The target is a GatB/YqeY domain-containing protein from a Chloroflexota bacterium. The site is a mostly helical surface with a short stretch of loop, mixing charged side chains with small and hydrophobic ones.

Target sequence: MSLRDRLKDDVATAMRSGNNQQRDTIRMVLSSLALVEKELKRDANDDETLGVIVKAVKTRKESVDAYTAANRSDLAAAEEAEIAILSVYLPEQLSDADVDALVKEAIAATGAASAKEMGKVMGWLGPKTKGKVDGKVLSGKVTAALAALG

The starting design is an 89-residue minibinder that meets the site with its first and third helices: SEEEEEDLIFYEDQKLQLEKKAEVVFILFLIELRKEMKKNGGSKKEIKKAFKELLEFFKKILPEYGLSPIYDELQKIFKDFIKEEEEEQ

Structure prediction before any mutation:
Amino acid sequence: MSLRDRLKDDVATAMRSGNNQQRDTIRMVLSSLALVEKELKRDANDDETLGVIVKAVKTRKESVDAYTAANRSDLAAAEEAEIAILSVYLPEQLSDADVDALVKEAIAATGAASAKEMGKVMGWLGPKTKGKVDGKVLSGKVTAALAALG
Amino acid sequence: SEEEEEDLIFYEDQKLQLEKKAEVVFILFLIELRKEMKKNGGSKKEIKKAFKELLEFFKKILPEYGLSPIYDELQKIFKDFIKEEEEEQ
């Protein structure tokens, strides 16, 4: 069963069980996926579907930060609940130690020596880390590791 | 029809996502503007005036882009920021 099919099955289950927040959250992801599929002119595969989910989580994390900064913890909590719903579709998350090891491996594999080469390092890491670590956390670790070299 | 109903649901979902994204961007903009004006020596009166002018701009422009629903929330946050400025004396 594809990730796309799983999302469709889960929205149907949420409708039958009356779980409106889950229904609405998944439906919004499916709407975003439909836009991607319109550009592709085909159904999205699992990697492309995961990309939509990762973006949906990232956007909601940005909303949490904004609402928190505006002293709207009620709105931030609603966004966190949606993140929790979407997080079940993400692969197993990398530990902090796993991420550190991958960053070291990426720098060695790319031969990157300075921050100018961050794009090479991030390009190598992308396929190995998609959906497994927050992109902002990953880029921060890469930046720190490259700064330590120069 | 079912196709028309599905299209309306899709459109409404995309519109709600755009509204939330726009709301977040404007909130972050307001927070950063306040911070930068204070850093550059902006007076409480100047900051209050800038926020009021921006709120009037939002009131005029948001409906033209179909973003009327976010104005009330922006207005609440804006008024809280003005209150905080007045209370810091």

All structures here are computed rather than measured, as is every verdict on whether an edit helps binding, hurts it or leaves it alone. Each candidate is built on the best design so far, the incumbent, and compared with it. Edited positions always belong to the binder.

The first candidate changes K to T at position 20, I to V at 27 and E to H at 84. K20 forms salt bridges with target E79 and E82, I27 rests against target A66 and Y67, and E84 grazes target N71. The set is predicted to weaken binding greatly and is dropped. The complex cannot be modelled reliably. Losing the salt bridges is a plausible cause, though the other edits may share the blame.

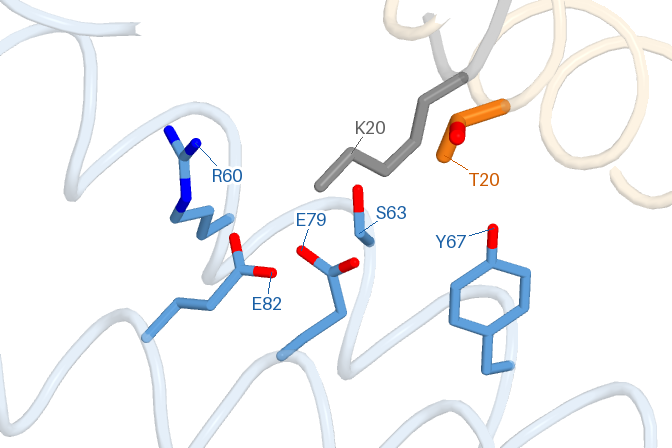
K to T at position 20, overlaid on the incumbent's pose, with the old side chain gray, the new one orange and target R60, Y67, E79 and E82 blue. In every panel, a dashed line is a polar contact in that particular model; a bond that most other predictions lack is treated as absent in the text.

Next come D to Y at position 13 and E to W at 73, replacing the salt-bridge partners of target R27 and R72, respectively. The pair is predicted to be neutral, so the incumbent stays. Y13 hydrogen bonds to target D24 and lies against D24, R27 and M28, while W73 finds no lasting partner. A gain at one position may offset a loss at the other.

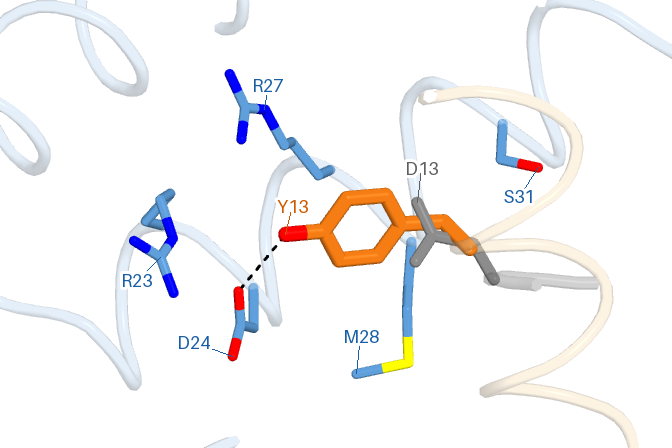
D to Y at position 13, near target D24, R27 and M28.

Another candidate makes F to I at position 10 and I to F at 77. F10 lies against target S31 and L35, and I77 against target A70. Predicted binding is about the same, and neither edit is kept. I10 touches target A34 and L35, with a backbone hydrogen bond to S31, and F77 still covers A70. Both spots seem to tolerate a different hydrophobic shape.

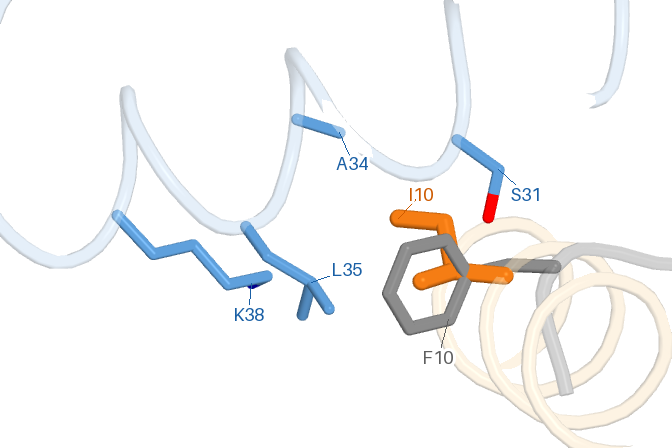
F to I at position 10, beside target S31, A34 and L35.

Then come Q to W at position 17 and K to Q at 20. Q17 hydrogen bonds to target S32 and the M28 backbone, and K20 pairs with target E79 and E82. This candidate is predicted to bind far worse and is discarded. With no trustworthy pose, the reasons are guesses: tryptophan may be too bulky beside M28, and glutamine has no charge to offer the glutamates.

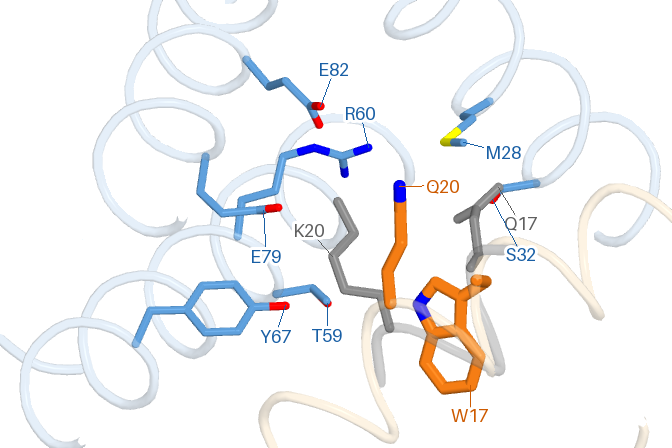
Q to W at position 17 and K to Q at 20, overlaid on the incumbent's pose near target M28, S32, E79 and E82.

The following candidate has L to I at position 16, which leans on target M28, and K to R at position 20, which faces target E79 and E82 with R60 close by. It is predicted to strengthen binding and becomes the incumbent. I16 still touches M28, R20 preserves the salt bridges, and binder E23 settles against target Y67. Arginine's broad charged group may span the glutamates better, although its effect is not separated from that of I16.

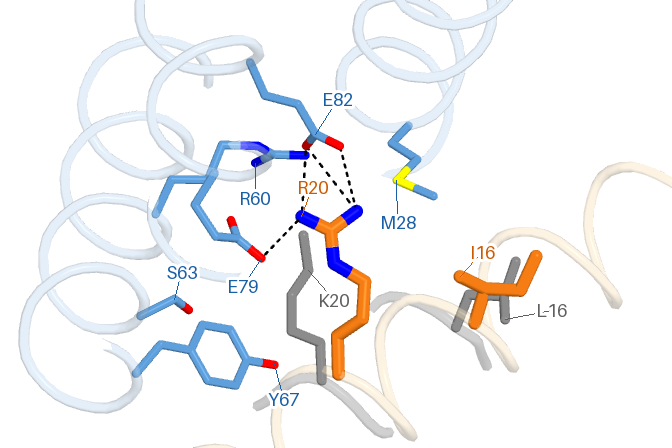
L to I at position 16 and K to R at 20, with target M28, R60, E79 and E82.

Now D to Y at position 13 is paired with F to L at 81. D13 pairs with target R27, and F81 sits against target A70. The combination is predicted to be beneficial, and both edits carry forward. Y13 hydrogen bonds to target D24 and R27 and lies across them and M28, whereas L81 only brushes target A69 and A70. The ring's wider coverage is an appealing explanation, but the smaller residue at 81 could also matter.

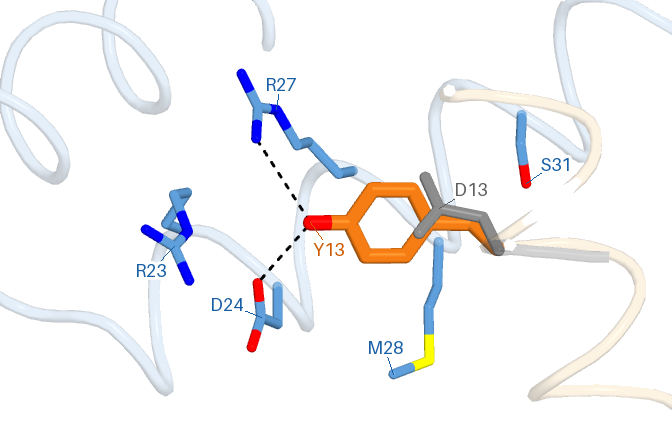
D to Y at position 13, among target R23, D24, R27 and M28.

Next are L to V at position 67 and E to D at 73. Binder L67 has no consistent contact with the target, while E73 forms a salt bridge with target R72 and touches L75. The pair is predicted to be deleterious and is set aside. D73 hardly reaches either partner, and V67 remains off the interface. Shorter reach may contribute here, or valine, a poorer helix former, may unsettle the binder's third helix.

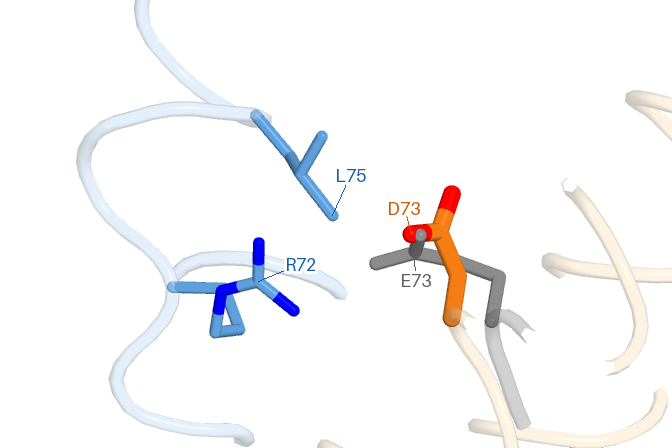
E to D at position 73, next to target R72 and L75.

A further candidate makes F to Q at position 10, E to L at 23 and D to N at 80. F10 now touches target L30, S31 and A34, E23 hydrogen bonds to target Y67, and D80 skims target A70 and R72. It is predicted to bind better and takes over as incumbent. Q10 retains contact with S31, L23 lies against Y67, and N80 hydrogen bonds to the A70 backbone. Leucine plausibly suits the aromatic ring, and asparagine, unlike aspartate, can donate a hydrogen bond, but the credit cannot be divided.

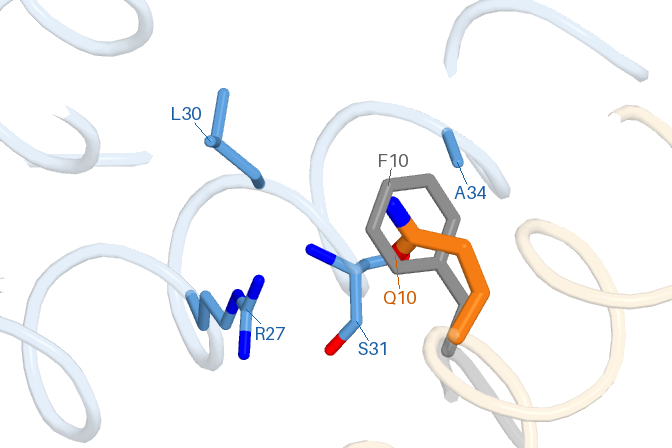
F to Q at position 10, with target L30, S31 and A34.

Then come R to Y at position 20, L to M at 23 and N to Q at 80. R20 touches target M28 and bridges E79 and E82, L23 meets target Y67, and N80 bonds to the target's A70 backbone. Together they are predicted to weaken binding sharply, and the incumbent stands. Y20 and M23 keep the contacts with M28 and Y67, but the salt bridges and the bond from position 80 disappear. Those polar losses probably explain the drop.

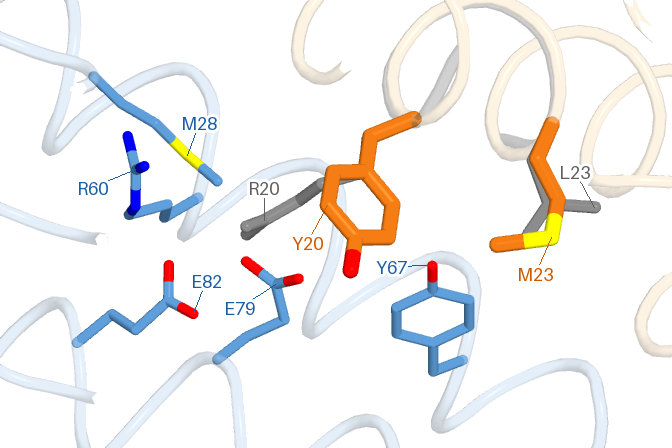
R to Y at position 20 and L to M at 23, with target M28, Y67, E79 and E82.

The next candidate combines Q to L at position 14 with R to H at 20. Q14 touches target S31 and L35 and hydrogen bonds to the S31 backbone, while R20 holds target E79 and E82. It is predicted to bind worse and is not kept. L14 touches S31 without the hydrogen bond, and H20 merely grazes target M28. Histidine is probably too short and too rarely charged to replace arginine, though L14 may add to the cost.

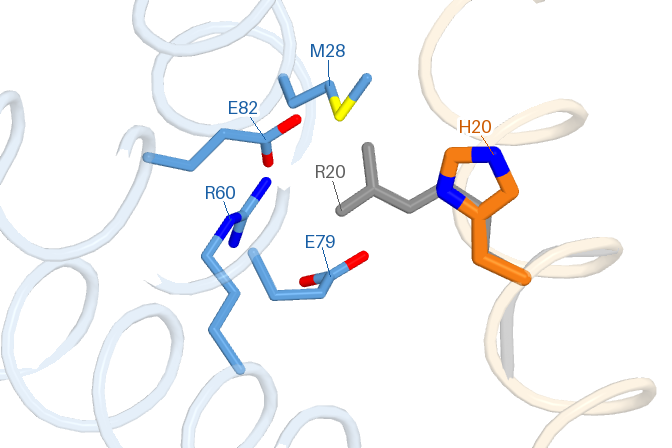
R to H at position 20, near target M28, R60, E79 and E82.

Another makes I to K at position 9, Q to G at 17 and E to D at 73. I9 rests on target R27, Q17 hydrogen bonds to target M28, S31 and S32, and E73 pairs with target R72. The set is predicted to be neutral, leaving the incumbent in place. K9 sits near the like-charged R27, G17 has almost no contact, and D73 keeps the salt bridge this time. The hydrogen bonds of Q17 therefore look dispensable.

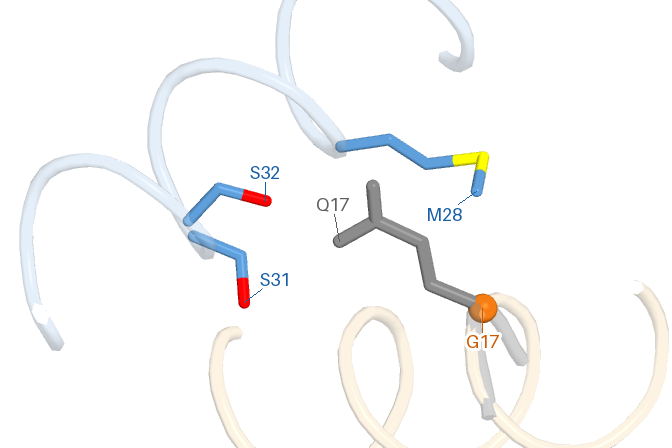
Q to G at position 17, beside target M28, S31 and S32.

Now come Y to L at position 13, Q to L at 14 and R to W at 20. Y13 covers target D24, R27 and M28, Q14 meets target S31 and L35, and R20 bridges target E79 and E82. The edits are predicted to be strongly deleterious and are rejected. No dependable pose emerges. Stripping so much hydrogen bonding and charge from one helix face may leave little to orient it.

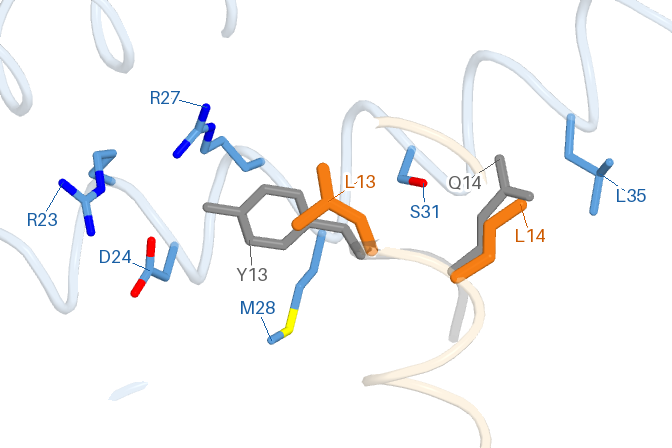
Y to L at position 13 and Q to L at 14, near target D24, R27, S31 and L35.

The following candidate has Q to L at position 17, E to D at 73 and E to M at 84. Q17 bonds to target M28, S31 and S32, E73 meets target R72 and L75, and E84 hydrogen bonds to target N71. It is predicted to strengthen binding and becomes the incumbent. L17 lies against M28, D73 holds R72 through a salt bridge and a backbone hydrogen bond, and M84 is only marginally in contact. Leucine may suit the greasy methionine better than glutamine does. D73 has now appeared with worse, unchanged and better predictions, so its own effect is unclear.

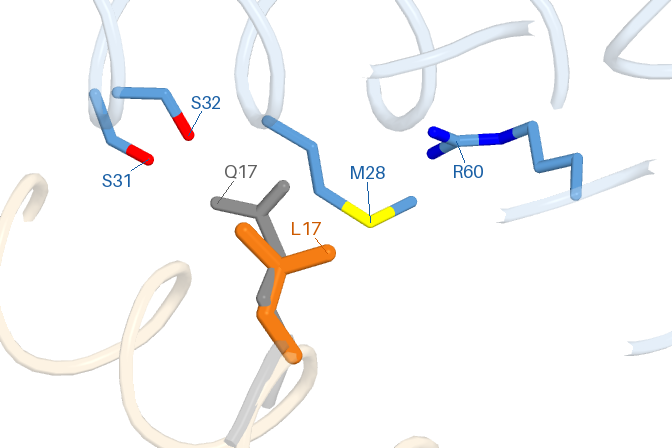
Q to L at position 17, with target M28, S31 and S32.

Next are I to Y at position 16, L to F at 17 and V to E at 24. I16 brushes target M28, L17 presses against it, and V24 sits on target S63 and Y67. This candidate is predicted to bind much worse and is dropped. Its placement is too uncertain to read contacts from. The rings may crowd M28, or the glutamate may bury a charge where valine fitted.

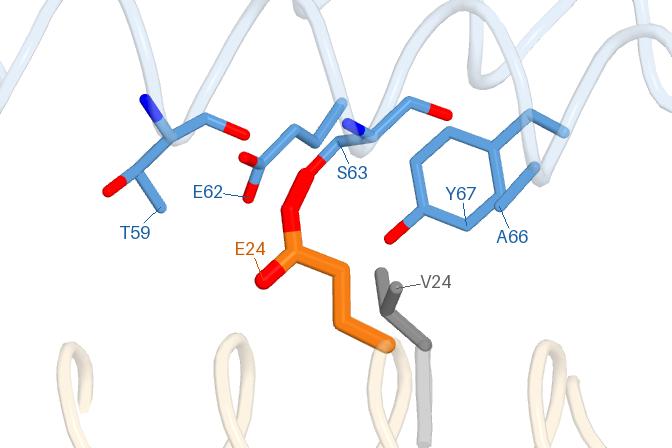
V to E at position 24, near target E62, S63, A66 and Y67.

Then come I to Q at position 31, E to K at 56 and F to K at 57. I31 just reaches target A69, and the other two, on the binder's second helix, have no persistent target contact. The edits are predicted to leave binding essentially unchanged and are not adopted. Q31 is equally peripheral and neither lysine engages the target, which likely explains the indifference.

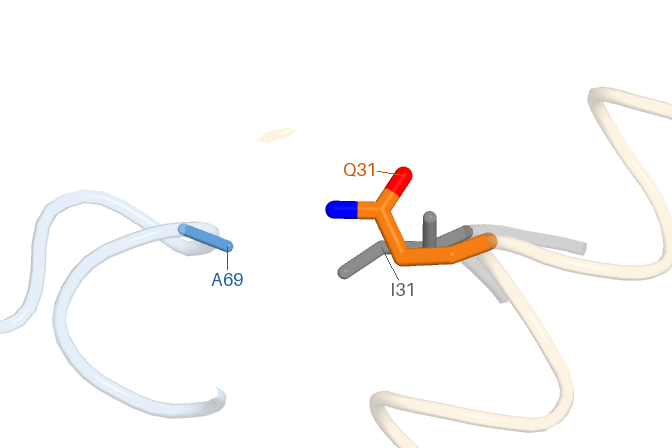
I to Q at position 31, beside target A69.

A further candidate makes Y to S at position 13, L to I at 17 and L to M at 28. Y13 spans target D24, R27 and M28, L17 touches target M28, and binder L28 touches target A66. It is predicted to bind about as well, so the incumbent remains. S13 and I17 both meet the target's M28, and the new binder methionine keeps A66. Fresh hydrogen bonds from binder Q10 to target S31 may compensate, or the tyrosine may matter less than its contacts suggest.

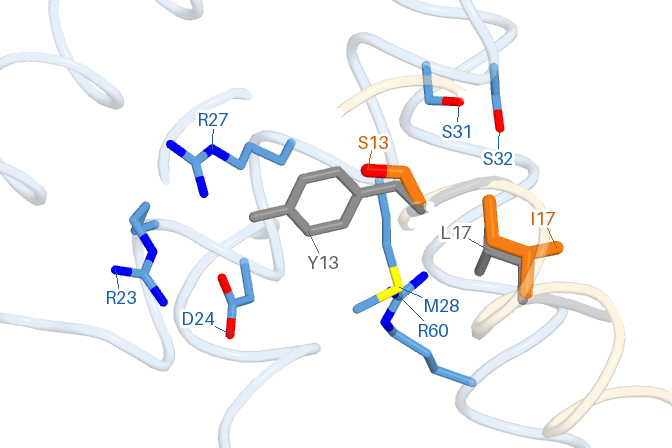
Y to S at position 13 and L to I at 17, with target D24, R27, M28 and S31.

Another pairs I to M at position 31 with L to V at 81. I31 skims target A69, and L81 rests on target A70. The pair is predicted to be neutral and is not carried forward. M31 reaches both alanines and binder M84 gains contact with target A70 and N71, while V81 loses touch. Coverage seems to be redistributed without a net gain.

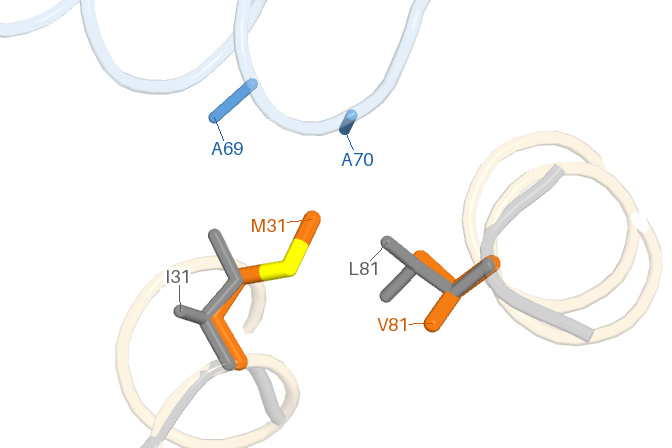
I to M at position 31 and L to V at 81, with target A69 and A70.

The overall best design is thus the incumbent carrying Q10, Y13, I16, L17, R20, L23, D73, N80, L81 and M84. It is predicted to bind far better than the start, with a confidently modelled interface.

Final sequence: SEEEEEDLIQYEYQKILLERKALVVFILFLIELRKEMKKNGGSKKEIKKAFKELLEFFKKILPEYGLSPIYDDLQKIFKNLIKMEEEEQ

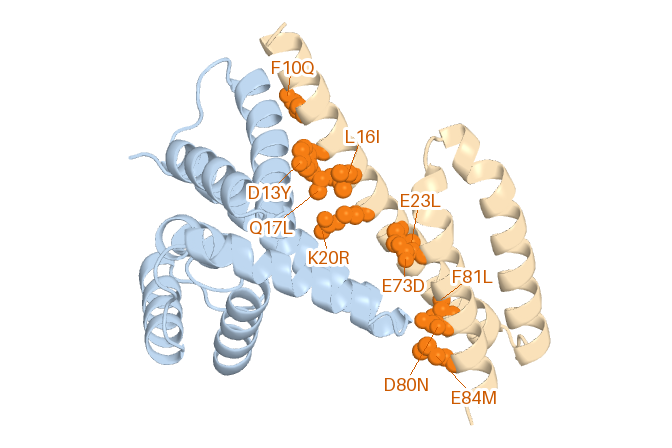
The final complex, with the target pale blue, the binder pale orange and side chains that differ from the start as orange spheres.

For this target, the predictions most consistently favor a long, positively charged side chain at binder position 20, facing target E79 and E82. The best design uses arginine, and every candidate with anything other than arginine or lysine there is predicted to bind worse, though always alongside other edits.

Around it, they favor a modest aliphatic residue at position 17 against target M28, and aliphatic residues at 23, 24, 27 and 28 over target S63, A66 and Y67. Glutamine at 14 supplies hydrogen bonds to target S31 and S32. Tyrosine at 13 fits over target D24 and R27 but appears replaceable. On the third helix, the favored arrangement is an acid at 73 for target R72, asparagine at 80 for the backbone of target A70 and N71, and hydrophobic residues at 77 and 81 over A70. Positions 10 and 31 seem permissive.

The predictions argue against removing the charge at 20 and, more tentatively, against aromatic bulk at 17, a charge at 24 or leucine at 14.